# Tuning a minibinder against pyridoxamine 5'-phosphate oxidase

The target was a pyridoxamine 5'-phosphate oxidase from Actinomycetes. Its site combined helices and strands, with a small hydrophobic patch among charged and polar side chains.

Target sequence: MESMQQGDLRPIDAAECLELLAVRTVGMVAFVDDDGQQLVPVNYVVRDGDVIFRTSADSFLAQLADGHEDVAFATSHQAELDQHGWNVTVRGRTSPQDATDLVGAPPRTWAGGVRDVLVRLHPEHVSGRRVHLH

Starting minibinder, 94 residues: LNLIGMNKKELKKVAKQMEKDFKKKIEEAEKQLKKDGKSEKEVKKARSKMEKAGKKSLSKVQKALDSGEPEQHIRDEIYDEVLIFMAVYRQALN

Folding the sequences together gives this model.
Amino acid sequence: MESMQQGDLRPIDAAECLELLAVRTVGMVAFVDDDGQQLVPVNYVVRDGDVIFRTSADSFLAQLADGHEDVAFATSHQAELDQHGWNVTVRGRTSPQDATDLVGAPPRTWAGGVRDVLVRLHPEHVSGRRVHLH
Amino acid sequence: LNLIGMNKKELKKVAKQMEKDFKKKIEEAEKQLKKDGKSEKEVKKARSKMEKAGKKSLSKVQKALDSGEPEQHIRDEIYDEVLIFMAVYRQALN
């Protein structure tokens, strides 16, 4: 039973989810630390299926470069005039990214800090949904 | 790009236009990379990546057209594959 008018929310397979991640440049990172649950917007790029974001060494986000498990990332797209949208969520672990090893343009930042730290999120779980808007 | 209300015949025409538009974008990117002073090797590599992405996107759209799926699913596929190709295009220019 498949109808365009029913089932406004359709799963996207993991490979396509990873391709759609490259469509956006801003997403939300979520994790738990000693201060509780954190939810923070980041600018990111996708490289080799991984999510890479940049932060200041002075930011609390820099802790993710030490290696965190159970880090979530999400982004979405919404085009109401086209009745089209989707969201993608990734969960995985983080590691440091050496800036000299990164191919291509790095993620943008809000401000150039004294030192920038790159964090690489390695997806372990990927899910996404298409939504029909309107 | 507005696909609302298009039937399968109209969506097939969009897919053919999509192929032409991707080729035009790749030519524009190649010209821009040369203007930016990229080497012949860098330009060729970027062109190859965009051509592969375009071919993959068009293949997915053709599979959707051939699948018997509802027309809305075909529209969704076209929207997403245009977005995906354009992301590769933007990366090539960075």

The binder approached mainly through helix 3. Its L83, I84 and A87 covered the patch formed by target L20, A22 and V23, while its D76 and D80 hydrogen-bonded to target H84 and paired with target R10 and R130, respectively. From helix 2, binder K56 and K60 reached target E19.

All structures and binding outcomes here were predicted by computer, and none was measured in an experiment. Each round made changes to the parent, meaning the best binder design up to that point.

## Round 1: P70I, R75M and D80E

If P70I, R75M and D80E were made together, binding would probably be severely compromised. The variant could not be placed reliably on the target. Binder P70, in a loop, and R75, on helix 3, had lacked steady contacts, whereas D80 had engaged target L20, H84 and R130. Glutamate's extra carbon may have pushed the carboxylate out of position, although losing the proline could also have altered the binder's shape.

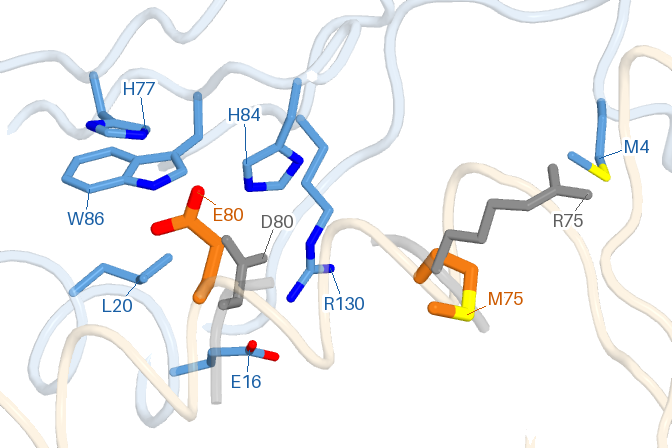
D80E and R75M overlaid on the parent's pose, with old side chains gray, new ones orange, and target residues including L20, H84 and R130 blue. Only one of the repeated predictions is pictured each time, with dashes for its possible hydrogen bonds; only those that persist from model to model count as bonds in the text.

## Round 2: K56Y, I84W and Q91W

The K56Y, I84W and Q91W variant showed greatly reduced predicted binding, and no dependable pose emerged. In the parent, K56 formed a salt bridge with target E19, I84 lay against target E19 and L20, and Q91 grazed target V46 and R47. The three aromatics removed a charge pair and may have crowded the interface, but their separate effects were unknown.

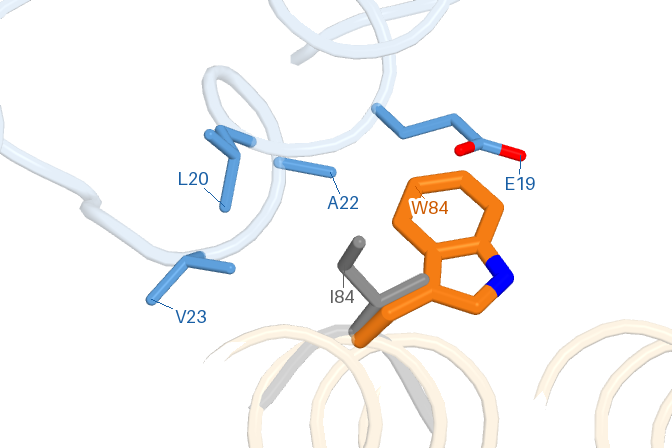
I84W overlaid on the parent's pose, beside target E19, L20, A22 and V23.

## Round 3: L1H and Y79R

With L1H and Y79R, modelled binding came out about equal to that of the parent, which was kept. On helix 3, R79 preserved the tyrosine's packing against target D82 and H84 and added a salt bridge to D82. However, position 1 lost its faint touch on target D82, binder I4 lost its packing, and binder H73 lost its hydrogen bond to target R10. Gains and losses may have cancelled.

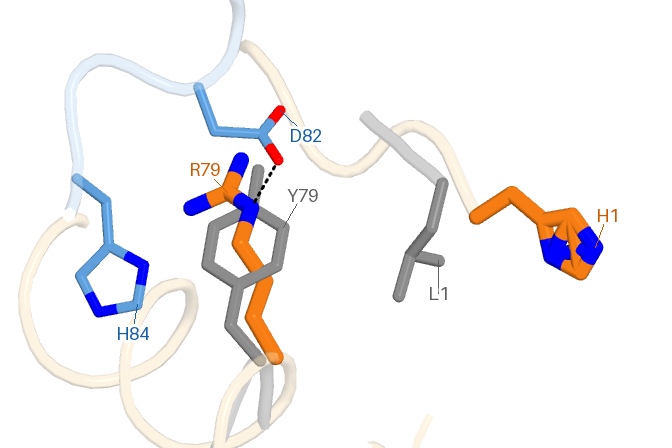
Y79R and L1H, with target D82 and H84.

## Round 4: H73E and Q91V

Making H73E and Q91V would probably weaken binding sharply. Of these helix 3 residues, H73 had packed against and hydrogen-bonded to target R10, while Q91 had made only glancing contact. A glutamate near an arginine looked chemically reasonable, but the variant had no trustworthy pose, and the contacts did not explain the size of the loss.

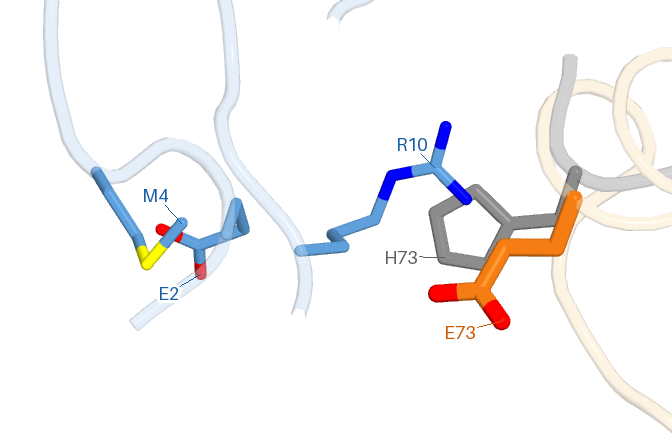
H73E, with target E2, M4 and R10.

## Round 5: H73Y, E81R and Q91E

The H73Y, E81R and Q91E variant showed improved predicted binding and became the parent. On helix 3, E81 had sat close to target E16, acid against acid. R81 replaced that repulsion with salt bridges to target E16 and E19, although binder K60 lost its own bridge to E19. Binder E91 paired with target R47, and Y73 still rested on target R10 without the histidine's hydrogen bond. Better charge matching was a plausible cause, but no single change could be credited.

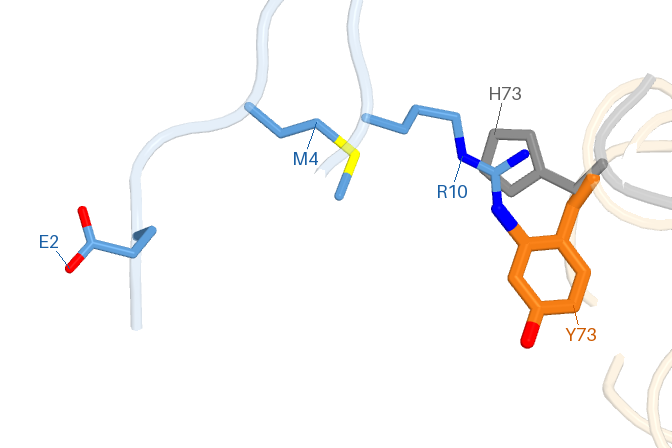
H73Y, with target E2, M4 and R10.

## Round 6: I4K and Q72H

With I4K and Q72H, computed binding came out stronger than for the parent, and both were carried forward. In the binder's opening loop, I4 had packed against target D82 and Q83, whereas K4 only skimmed target L81 and Q83. On helix 3, H72 stayed against target H132 but lost the glutamine's hydrogen bond. Meanwhile, target R10 switched its salt bridge from binder D76 to binder E69. These contacts offered no clear reason for the gain.

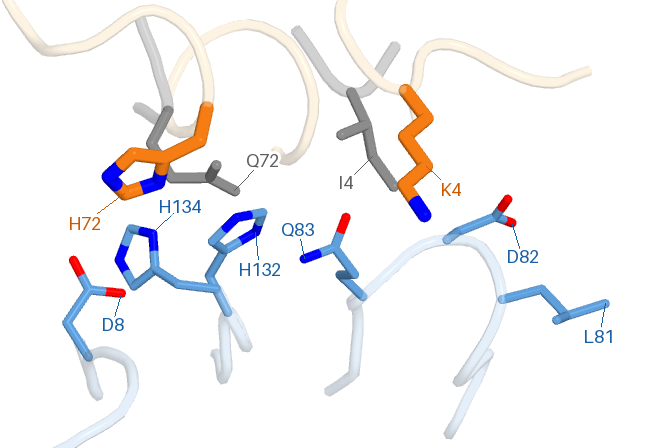
Q72H and I4K, with target residues including L81, D82, Q83 and H132.

## Round 7: R81Q

If R81Q were made, binding would probably be compromised, so the arginine stayed. Its salt bridges to target E16 and E19 gave way to a hydrogen bond with E16. Binder K60 regained its bridge to target E19, while binder D80 lost a hydrogen bond to target W86. This isolated change suggested that the acidic pair was better served by a positive charge than by a neutral amide.

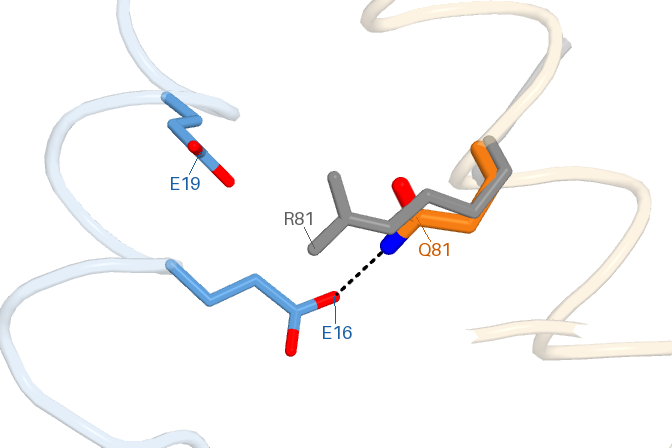
R81Q, with target E16 and E19.

## Round 8: L1F

The L1F variant showed essentially unchanged predicted binding and was not adopted. Binder L1 had only brushed target D82, and phenylalanine found no lasting partner. This end of the chain apparently contributed little.

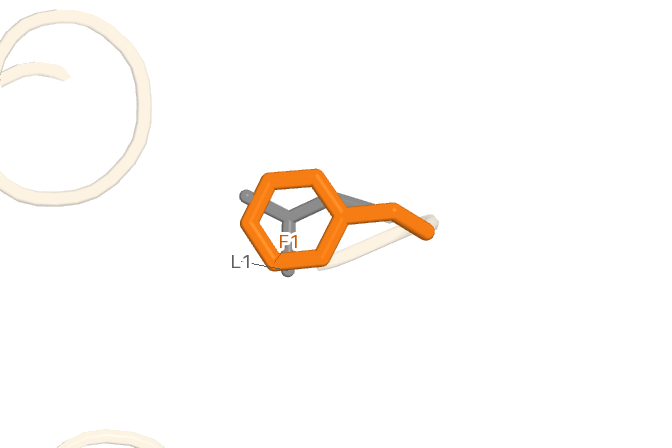
L1F, with no target residue near enough to be drawn.

## Round 9: D76N, D80Q and R81Q

With D76N, D80Q and R81Q, modelled binding came out far weaker than for the parent, and the pose became uncertain. Binder D76 had hydrogen-bonded to target H84 and H132. Binder D80 had done so to target H84 and W86 while pairing with target R130. Amides can form hydrogen bonds but not salt bridges. Since R81Q alone had cost less, one or both aspartates probably mattered too.

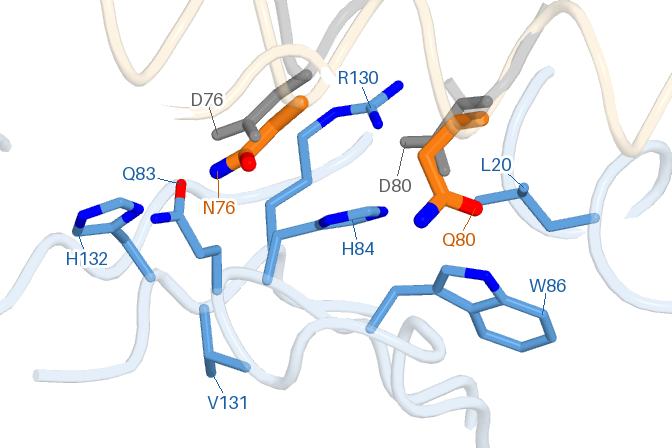
D80Q and D76N, with target residues including H84, W86, R130 and H132.

## Round 10: D80L, R90E and E91W

Introducing D80L, R90E and E91W would probably damage binding badly, and no reliable complex was obtained. Leucine could supply neither the hydrogen bonds nor the salt bridge of binder D80. Farther along helix 3, R90 had scarcely reached target V23, and E91 had paired with target R47. Losing the aspartate was a likely cause, though it was not tested alone.

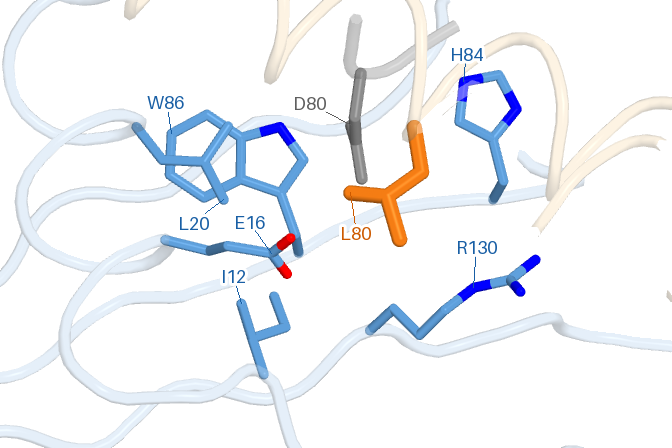
D80L, with target residues including L20, H84, W86 and R130.

## Round 11: K56A, E69I and E91A

The K56A, E69I and E91A variant showed reduced predicted binding and was set aside. The old side chains had formed salt bridges with target E19, R10 and R47, respectively, and none of their nonpolar replacements held a steady contact. Binder Y73 gained a hydrogen bond to target D8, but binder D80 lost one to target W86. The outlying charge pairs seemed useful as a group, though not necessarily each one.

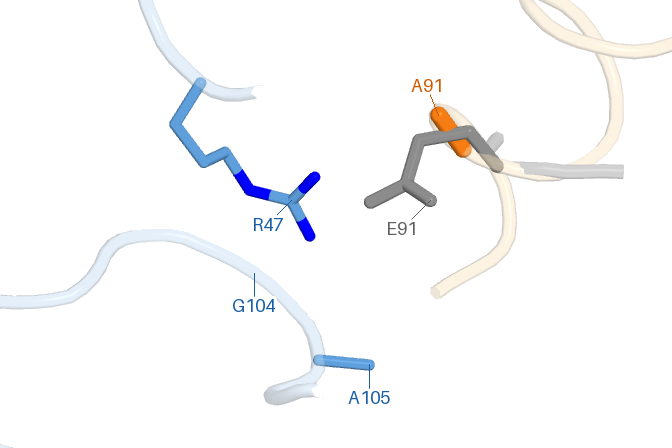
E91A, with target R47, G104 and A105.

## Round 12: D80N and R81T

With D80N and R81T, computed binding came out much weaker than for the parent. Binder N80 kept the packing against target L20 and the hydrogen bond to target H84, but lost the links to target W86 and R130. The short T81 reached neither target E16 nor E19. Because asparagine nearly matches aspartate in shape, the result pointed to the importance of charge at these neighbouring positions.

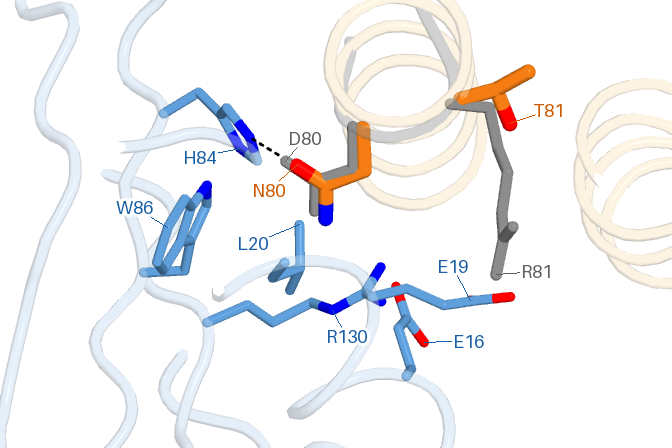
D80N and R81T, with target E16, E19, L20, H84, W86 and R130.

## Round 13: I84K

If I84K were made, binding would probably fall steeply. Binder I84 had nestled against target E19 and L20, and this change alone left the binder without a well-defined pose. Although lysine might have paired with target E19, the position appeared to need nonpolar packing, perhaps because burying a charge beside target L20 was costly.

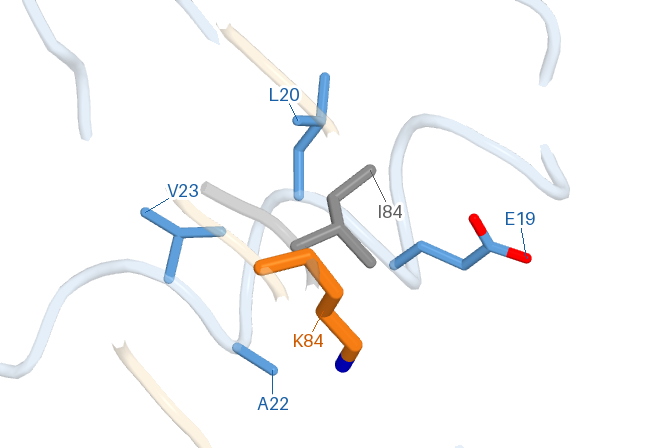
I84K, with target E19, L20, A22 and V23.

## Round 14: Y79L, R81A and I84R

The Y79L, R81A and I84R variant showed a large drop in predicted binding and had no convincing placement. Leucine lacked the hydroxyl with which binder Y79 could hydrogen-bond to target D82, and alanine could not replace the salt bridges of binder R81. Arginine again put a charge at position 84. That agreed with round 13, although all three changes may have contributed.

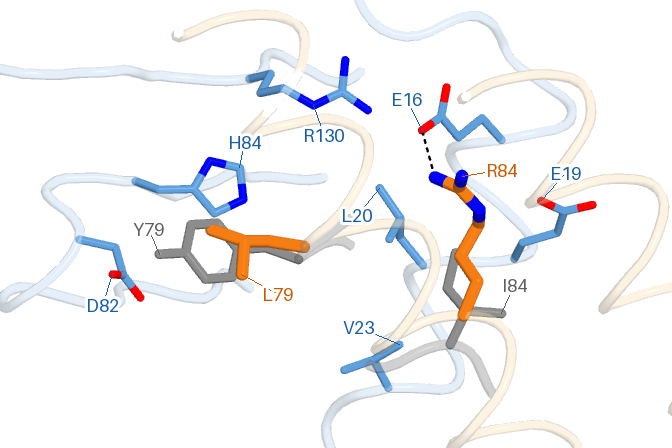
I84R and Y79L, with target residues including E19, L20, D82 and H84.

## Round 15: Y73D

With Y73D, modelled binding came out level with the parent, so tyrosine remained. Binder D73 still packed against target R10 and added a salt bridge, but binder E69 lost its bridge to the same arginine. One acid seemed simply to have displaced another.

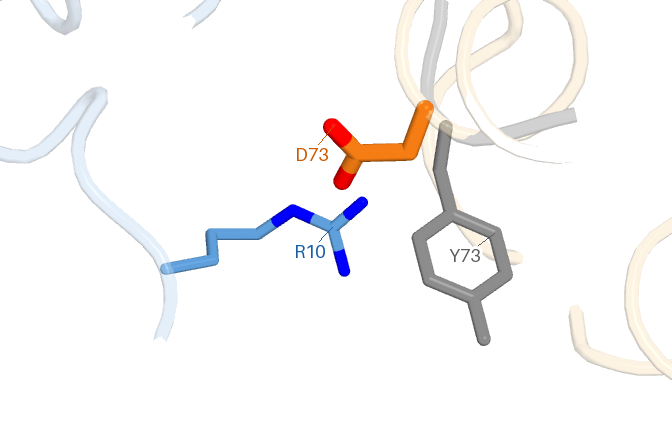
Y73D, with target R10.

## Round 16: E91R

Making E91R would probably leave binding about the same, and the parent was retained. The salt bridge to target R47 was replaced by packing between the two arginines, despite their like charges. Tolerance of a full charge reversal suggested that this bridge had been worth little, or that packing made up for it.

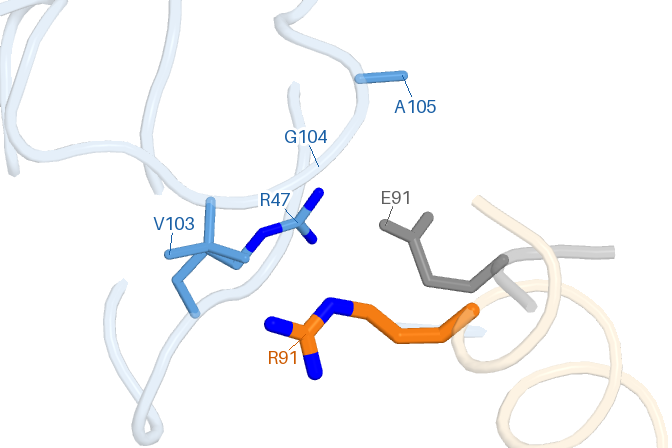
E91R, with target R47, V103, G104 and A105.

## Round 17: E91Q

The E91Q variant showed improved predicted binding and was adopted, restoring the starting residue. Binder Q91 lay against target R47 without a salt bridge, and binder K56 added packing against target E19. Glutamine may have offered the contact that arginine did without the repulsion. In hindsight, the gain in round 5 probably came from the changes accompanying Q91E.

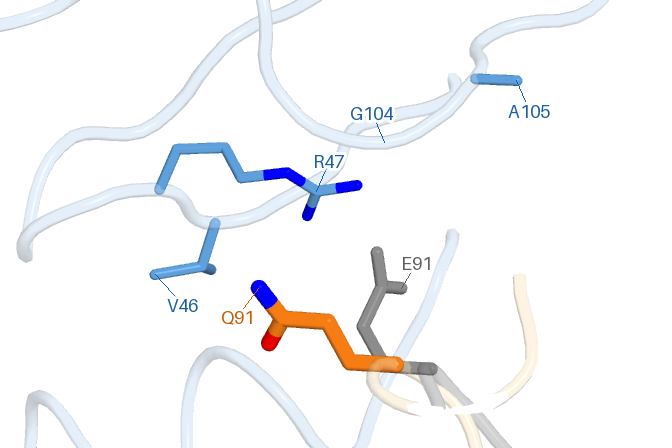
E91Q, with target V46, R47, G104 and A105.

## The resulting design

The round 17 design was the best overall, with a confidently modelled interface and far better predicted binding than the start. It carried I4K, Q72H, H73Y and E81R.

Final sequence: LNLKGMNKKELKKVAKQMEKDFKKKIEEAEKQLKKDGKSEKEVKKARSKMEKAGKKSLSKVQKALDSGEPEHYIRDEIYDRVLIFMAVYRQALN

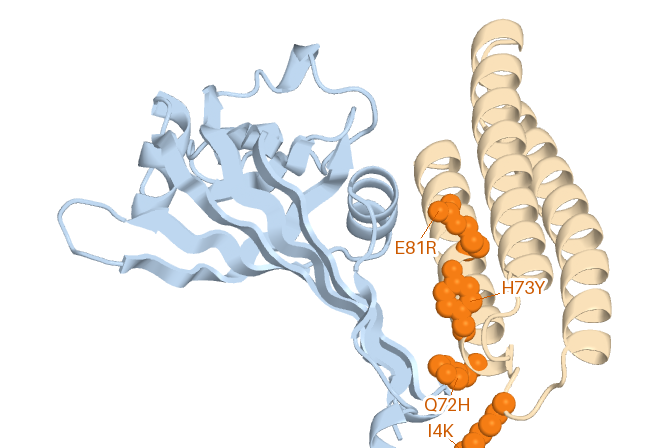
The whole final complex, with the target pale blue, the binder pale orange and side chains that differ from the start as orange spheres.

## What this target wanted from a binder

The predictions favored an interface carried by helix 3. Binder D76 and D80 supplied short acidic side chains to the polar cluster of target H84, W86, R130 and H132. A positive residue at binder position 81 suited target E16 and E19. Nonpolar I84, flanked by the untested L83 and A87, covered the patch of target L20, A22 and V23.

Around this core, the favored design set binder H72 against target H132 and Y79 against target D82 and H84, while binder K56 and E69 paired with target E19 and R10. Binder position 73 accepted tyrosine or aspartate, and position 91 did better with neutral glutamine than with glutamate or arginine.

The predictions argued against putting a positive charge at binder position 84 or removing the one at 81. Every variant that replaced D80, and the one with tryptophan at 84, also fared far worse, although always alongside other changes. Extra salt bridges at the rim brought no predicted benefit when they came at the expense of existing contacts.